A phenylalanine sits on a strand of the target, a PAS domain S-box protein from Enterobacteriaceae, in a site that mixes nonpolar side chains with histidines and charged residues. A 72-residue minibinder lays its first two helices across this surface.

Target: MLDEMILLQLPDVLIVTDIQGKIIRWNEAATAFLGYSECDAKGHDLNLIIPPNLREAHWRGFHMAVTSGAMSHERAPVLTGMLHQEGQRVFAHLSFGLIKDKHDVVCAVVAVARPEQPRLT

Starting binder: SRAREEVIDVAAKLAAGNFDFYRLLQLAFRYIERRDTPALEELERLLRESGNPEGAREFRRAIRRAVRELRR

Predicted complex (target, then binder):
């Protein structure tokens, strides 16, 4: 199952959610960057890793993109802050993608992030 | 990093009104990190159309601080 291993072991953070924003994929780089294990992260919505003051803005954009089937910004990475399990903000360049099914309907959202300062192992 | 964090926080406050949060961040950080003047021009156009001069002024100040800090 090379595809599964690629997703798990990508050097950048990979998080996939359903259309409600519930985490359904969480790779090894996400754990290294944000602290949560896959087991602890899966099933939570993205509020797990979004600072409280950013949540309203995030969810407005998220739901608009899912509903319209389009992102209002370019796919180019954007710097933003996320919450580490230990409570501090960590920063990464974040890109979003919409995953569509055979009927061109959004069925998942993928986030790819490149940590600005990698976590020490 | 406090200035960049402030840019993110102010962008979130503006976006709660009538902007796309990630679009604001994308334009701001293209300018902060690369001095992408077209990105700043587009950002200024969006800010003028918003009708929120106080929020726009706050955002510009945060961007200027972030530019100064990045040079360090």
């Amino acid at each position: 199952m090379l595809d599964e291993m690629i997703l798990l072991q990508l050097p950048d953070v990979l998080i996939v959610t359903d259309i409600q924003g519930k985490i359904i994929r969480w790779n090894e780089a996400a754990t290294a960057f944000l602290g949560y294990s896959e087991c602890d992260a899966k099933g939570h919505d993205l509020n797990l890793i979004i600072p409280p003051n950013l949540r309203e803005a995030h969810w407005r954009g998220f739901h608009m993109a899912v509903t319209s089937g389009a992102m209002s910004h370019e796919r180019a990475p954007v710097l933003t802050g996320m919450l580490h399990q230990e409570g501090q903000r960590v920063f990464a360049h974040l890109s979003f993608g919409l995953i569509k099914d055979k009927h061109d309907v959004v069925c998942a959202v993928v986030a790819v992030a490149r940590p600005e300062q990698p976590r020490l192992t | 990093s406090r200035a960049r964090e402030e840019v993110i926080d102010v962008a979130a406050k503006l976006a709660a009104g009538n902007f796309d949060f990630y679009r604001l961040l994308q334009l701001a950080f293209r300018y902060i990190e690369r001095r992408d003047t077209p990105a700043l021009e587009e950002l200024e156009r969006l800010l003028r159309e918003s009708g929120n001069p106080e929020g726009a002024r706050e955002f510009r100040r945060a961007i200027r601080r972030a530019v100064r800090e990045l040079r360090r």

All complexes here are modelled, and all binding outcomes are computed rather than measured. Each trial alters the template, meaning the best binder so far, and is compared with it.

Binder Glu33, on helix 2, grazes target His93. How does Glu33Tyr affect the favourability of binding?

Prediction: It is essentially unaffected, and the template stays. The tyrosine only brushes target Leu79, apparently trading one marginal contact for another.

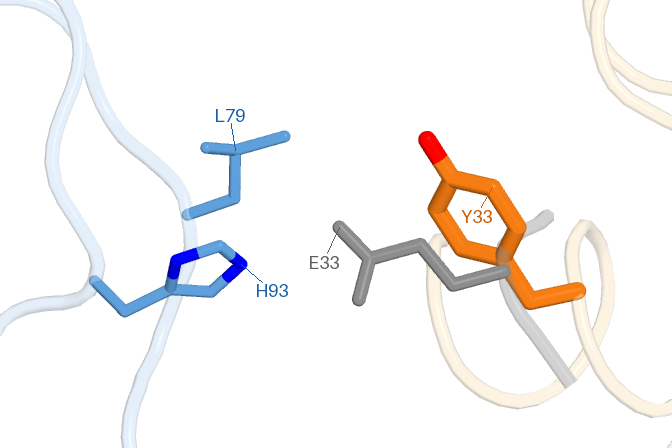
Glu33Tyr beside target Leu79 and His93, with the old side chain gray, the new one orange and target residues blue. Here and below, any dashes link polar atoms that lie close in one sampled model; the discussion ignores those that don't recur across predictions.

Binder Arg30, on helix 2, forms a salt bridge with target Glu74. Is Arg30Phe an upgrade?

Prediction: No, a large downgrade. The model finds no reliable placement for this variant. Phenylalanine cannot pair with a carboxylate, so the missing salt bridge is a likely cause.

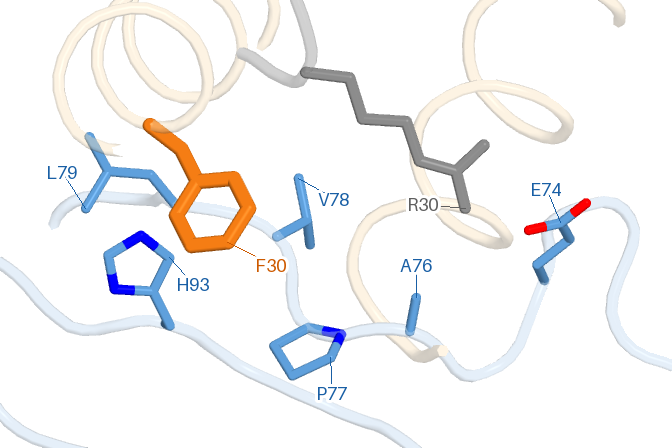
Arg30Phe laid onto the template's pose, near target Glu74, Pro77 and Val78.

Binder Arg23, on helix 2, rests against target His73. After Arg23Lys, does the binder attach better?

Prediction: Yes, it is expected to attach better, and Lys23 enters the template. Lysine keeps the charge and the His73 contact, while binder Ala16 loses its backbone hydrogen bond to target Arg60. These contacts do not explain the gain.

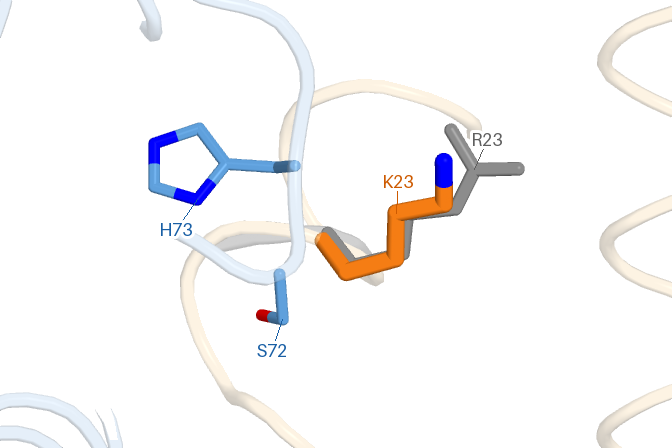
Arg23Lys beside target Ser72 and His73.

Binder Glu5, on helix 1, touches the target's strand phenylalanine, Phe91. Does Glu5Trp make this a weaker binder?

Prediction: No, a stronger one in the model, so Trp5 is kept. It contacts target Gly81, Arg89 and Phe91. Binder Arg4 also gains contact with Phe91, and binder Leu25 with target Thr80. The broad indole ring probably covers these strands better than glutamate does.

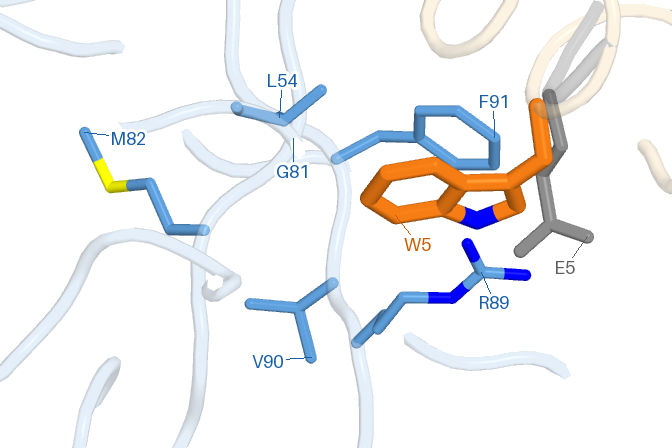
Glu5Trp among target Gly81, Met82, Arg89 and Phe91.

Binder Ile8, on helix 1, nestles against target Leu54, Thr80 and Phe91. Does the Ile8His variant bind better or worse than the template?

Prediction: Neither, computed binding is about the same, and Ile8 stays. Histidine keeps those contacts, adds target Gly81 and hydrogen-bonds to the target backbone at Leu79 and Gly81. Binder Trp5 reaches target Pro51 and Met82, and binder Glu33 meets target His93. Losses may offset this: binder Asp9 gives up its salt bridge to target Arg89, and binder Leu25 leaves Thr80.

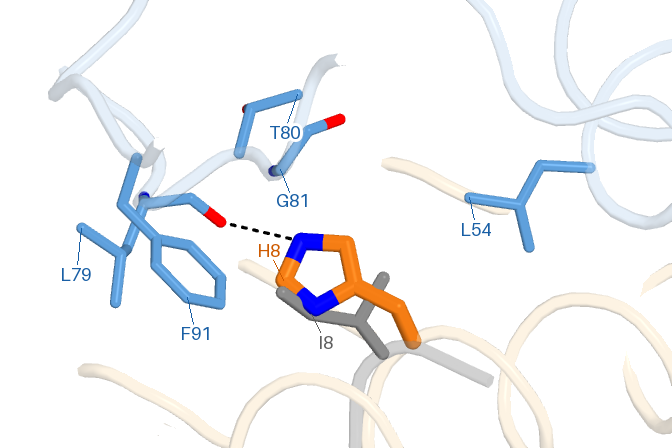
Ile8His among target Leu54, Leu79, Thr80, Gly81 and Phe91.

Binder Asp9, on helix 1, hydrogen-bonds to target Asn53 and pairs with target Arg89. Is Asp9Ala bad news for binding?

Prediction: Yes, modelled binding suffers greatly, and no dependable complex emerges. Alanine's methyl group can make neither polar interaction, which probably accounts for the drop.

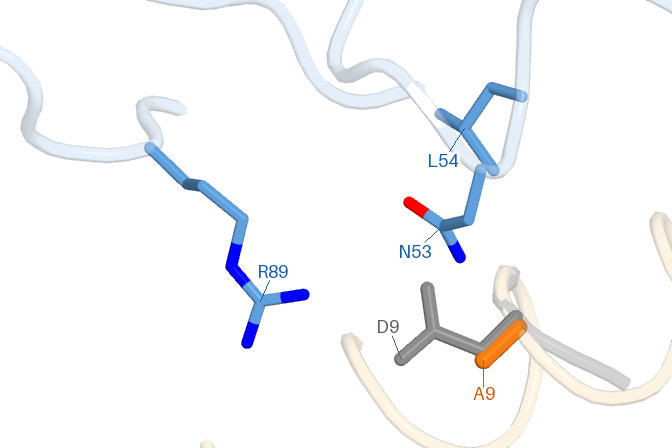
Asp9Ala laid onto the template's pose, near target Asn53, Leu54 and Arg89.

The template retains Asp9 and its links to target Asn53 and Arg89. What does Asp9Lys do to the favourability of binding?

Prediction: It falls sharply, again leaving the binder's placement uncertain. Lysine may repel Arg89, but since neutral alanine also fares badly, losing the short carboxylate side chain is the simpler explanation.

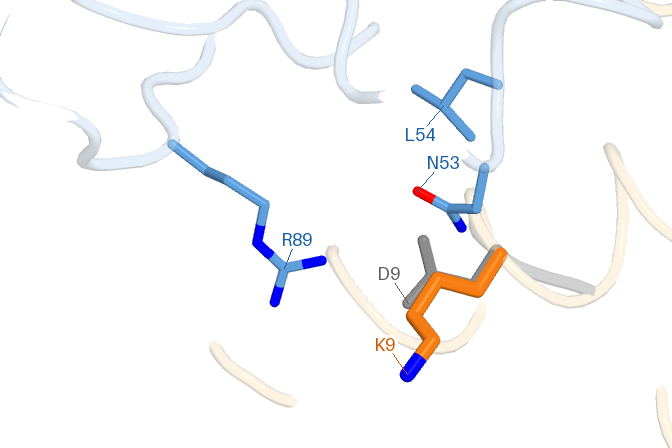
Asp9Lys laid onto the template's pose, near target Asn53, Leu54 and Arg89.

Binder Leu40, on helix 3, has no consistent contact with the target. Is Leu40Arg an upgrade?

Prediction: No, more of a sidegrade, and it is not kept. Arginine finds no lasting partner on the target either, presumably because this position lies away from the interface.

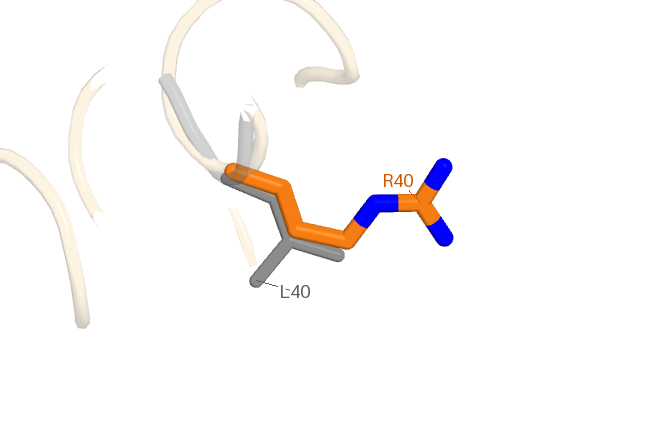
Leu40Arg, with no target residue near enough to draw.

Binder Ile8 still lies against target Leu54, Thr80 and Phe91. With Ile8Leu, does the binder attach better than before?

Prediction: No, expected attachment is about as before, so the template stands. Leucine touches the same residues, suggesting that either nonpolar shape fits. Binder Trp5 gains target Pro51, while binder Asp9 and Leu25 lose target Arg89 and Thr80, respectively.

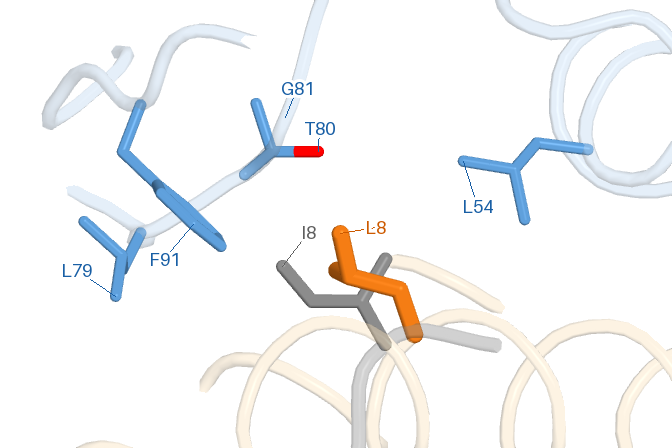
Ile8Leu among target Leu54, Thr80 and Phe91.

Binder Phe19, in a loop, skims target Arg60, while binder Ile8 meets target Leu54, Thr80 and Phe91. Do Ile8His and Phe19Val together weaken binding?

Prediction: No, computed binding strengthens, and both replacements join the template. His8 again adds hydrogen bonds to the target backbone at Leu79 and Gly81, with the same gains at binder Trp5 and losses at binder Asp9 and Leu25. Val19 has no stable target contact, but the backbone of binder Ala15 bonds to Arg60. Since Ile8His alone is neutral, Val19 appears to matter, perhaps by adjusting the loop. Whether it helps without His8 is untested.

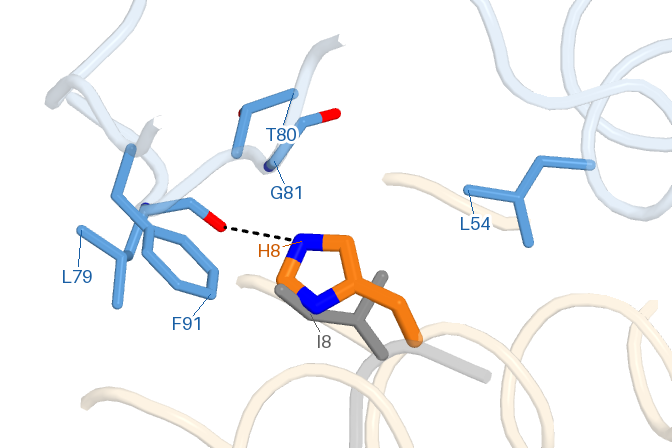
Ile8His with target Leu54, Leu79, Thr80, Gly81 and Phe91.

Binder Phe29, on helix 2, leans on target Leu79. For someone weighing up Phe29Tyr, does it bind better or worse?

Prediction: Worse, expected binding drops, and Phe29 stays. Tyrosine still touches Leu79, so the contacts offer no clear cause. Its hydroxyl may be costly to place beside a nonpolar side chain.

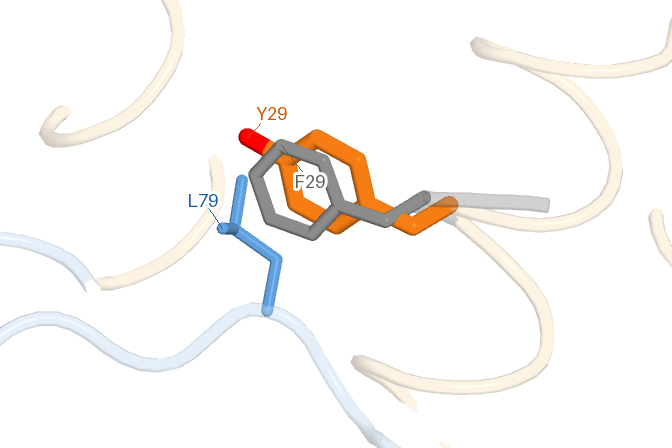
Phe29Tyr beside target Leu79.

Binder Tyr22, on helix 2, hydrogen-bonds to target His58 and sits against that ring and target His73 and Phe96. Frankly, is Tyr22Glu bad news?

Prediction: Yes, modelled binding suffers badly, with no trustworthy arrangement of the complex. Glutamate probably cannot fill the space among these rings, and it brings a charge that is hard to bury.

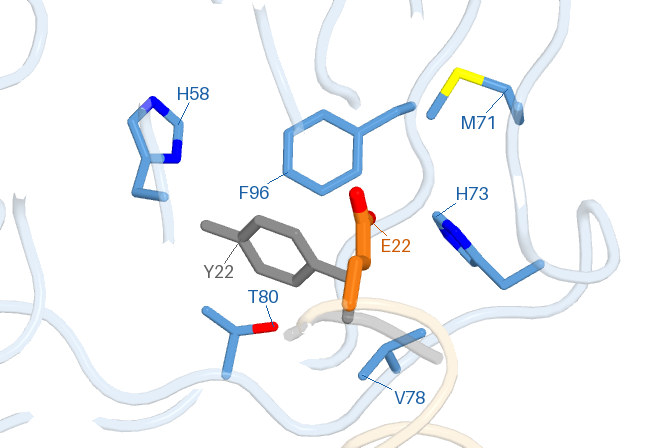
Tyr22Glu laid onto the template's pose, near target His58, His73 and Phe96.

Binder Phe21, on helix 2, covers target Leu54 and Ala57. How does the favourability of binding respond to Phe21Tyr?

Prediction: It hardly moves, and Phe21 remains. Tyrosine keeps Ala57 but loses Leu54, suggesting some tolerance in how an aromatic ring sits on this target helix.

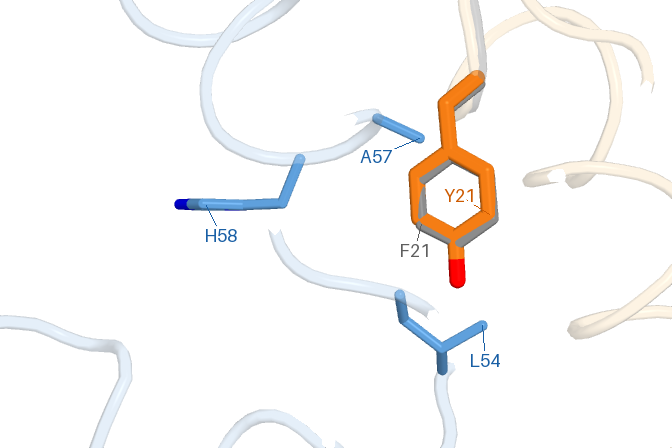
Phe21Tyr beside target Leu54, Ala57 and His58.

Binder Ser1, at the chain's tip, makes only glancing contact with target Phe91. Is Ser1Met an upgrade?

Prediction: No, a downgrade, and it is dropped. Methionine makes no persistent target contact, and binder His8 loses its packing against target Gly81. A shift in helix 1 is possible, though the contacts explain little.

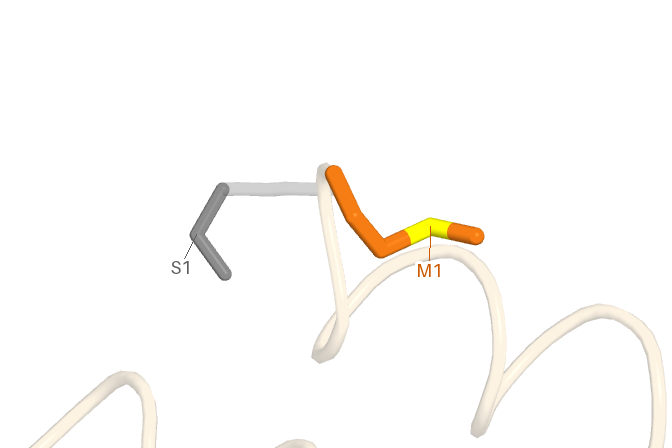
Ser1Met, with the old binder laid onto the new pose and no target residue near enough to draw.

Binder His8 touches target Leu54, Thr80, Gly81 and Phe91 and bonds to the strand backbone, while binder Phe29 meets target Leu79. After His8Ser and Phe29Val, does the binder attach better?

Prediction: No, it is expected to attach far less well, and neither is kept. Ser8 merely grazes Leu54, and Val29 contacts target Val78 instead of Leu79. Binder Trp5 loses target Met82, and binder Phe21 loses Leu54. The smaller side chains probably leave gaps, but neither replacement can be blamed separately.

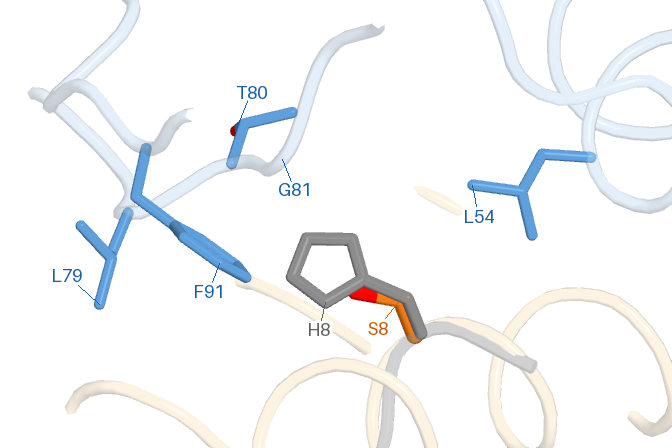
His8Ser among target Leu54, Thr80, Gly81 and Phe91.

Binder Arg4, on helix 1, lies along target Leu79 and Phe91 and forms a salt bridge with target Glu116. Does Arg4Phe make this a weaker binder?

Prediction: No, a stronger one by computation, and Phe4 joins the template. It keeps both nonpolar contacts without the salt bridge. An aromatic ring likely suits this greasy patch well enough to outweigh the lost charge pair.

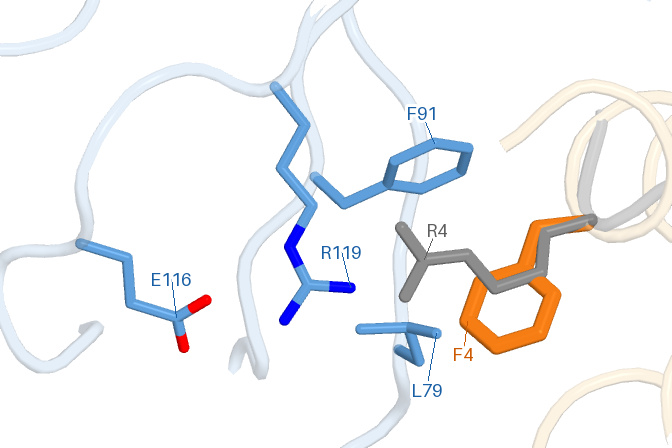
Arg4Phe beside target Leu79, Phe91, Glu116 and Arg119.

The best design overall carries Arg4Phe, Glu5Trp, Ile8His, Phe19Val and Arg23Lys. It is predicted to bind far better than the starting binder, with a confidently modelled interface.

Final binder: SRAFWEVHDVAAKLAAGNVDFYKLLQLAFRYIERRDTPALEELERLLRESGNPEGAREFRRAIRRAVRELRR

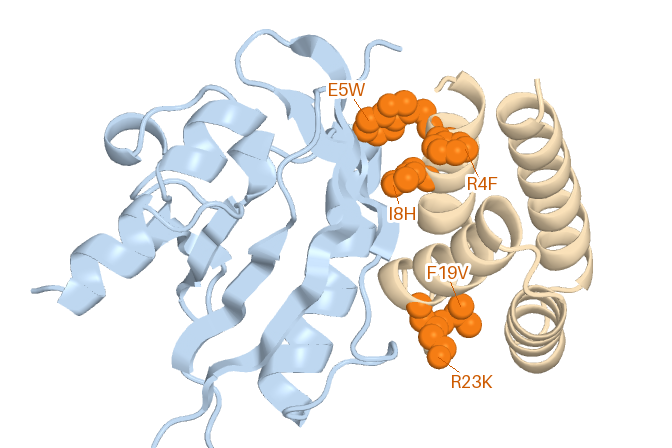
The whole final complex, with the target pale blue, the binder pale orange and side chains that differ from the start as orange spheres.

On binder helix 1, the predictions favor aromatic side chains at positions 4 and 5, covering target Phe91 and the neighbouring strand. Position 8 accepts isoleucine, leucine or histidine, with histidine coming out ahead when accompanied by Val19. Position 9 favors aspartate, which keeps its hydrogen bond to target Asn53 even where its salt bridge is lost.

On helix 2, they favor an aromatic ring at 21 over target Ala57, tyrosine at 22 against target His58 and Phe96, lysine at 23 beside target His73, phenylalanine at 29 on target Leu79, and arginine at 30 paired with target Glu74. Binder Asp20, Leu25 and Gln26 also contact the target, though no trial tests them.

The predictions argue against alanine or lysine at binder position 9, glutamate at 22, phenylalanine at 30, and shrinking 8 and 29 together. Less severely, they disfavor tyrosine at 29 and methionine at 1.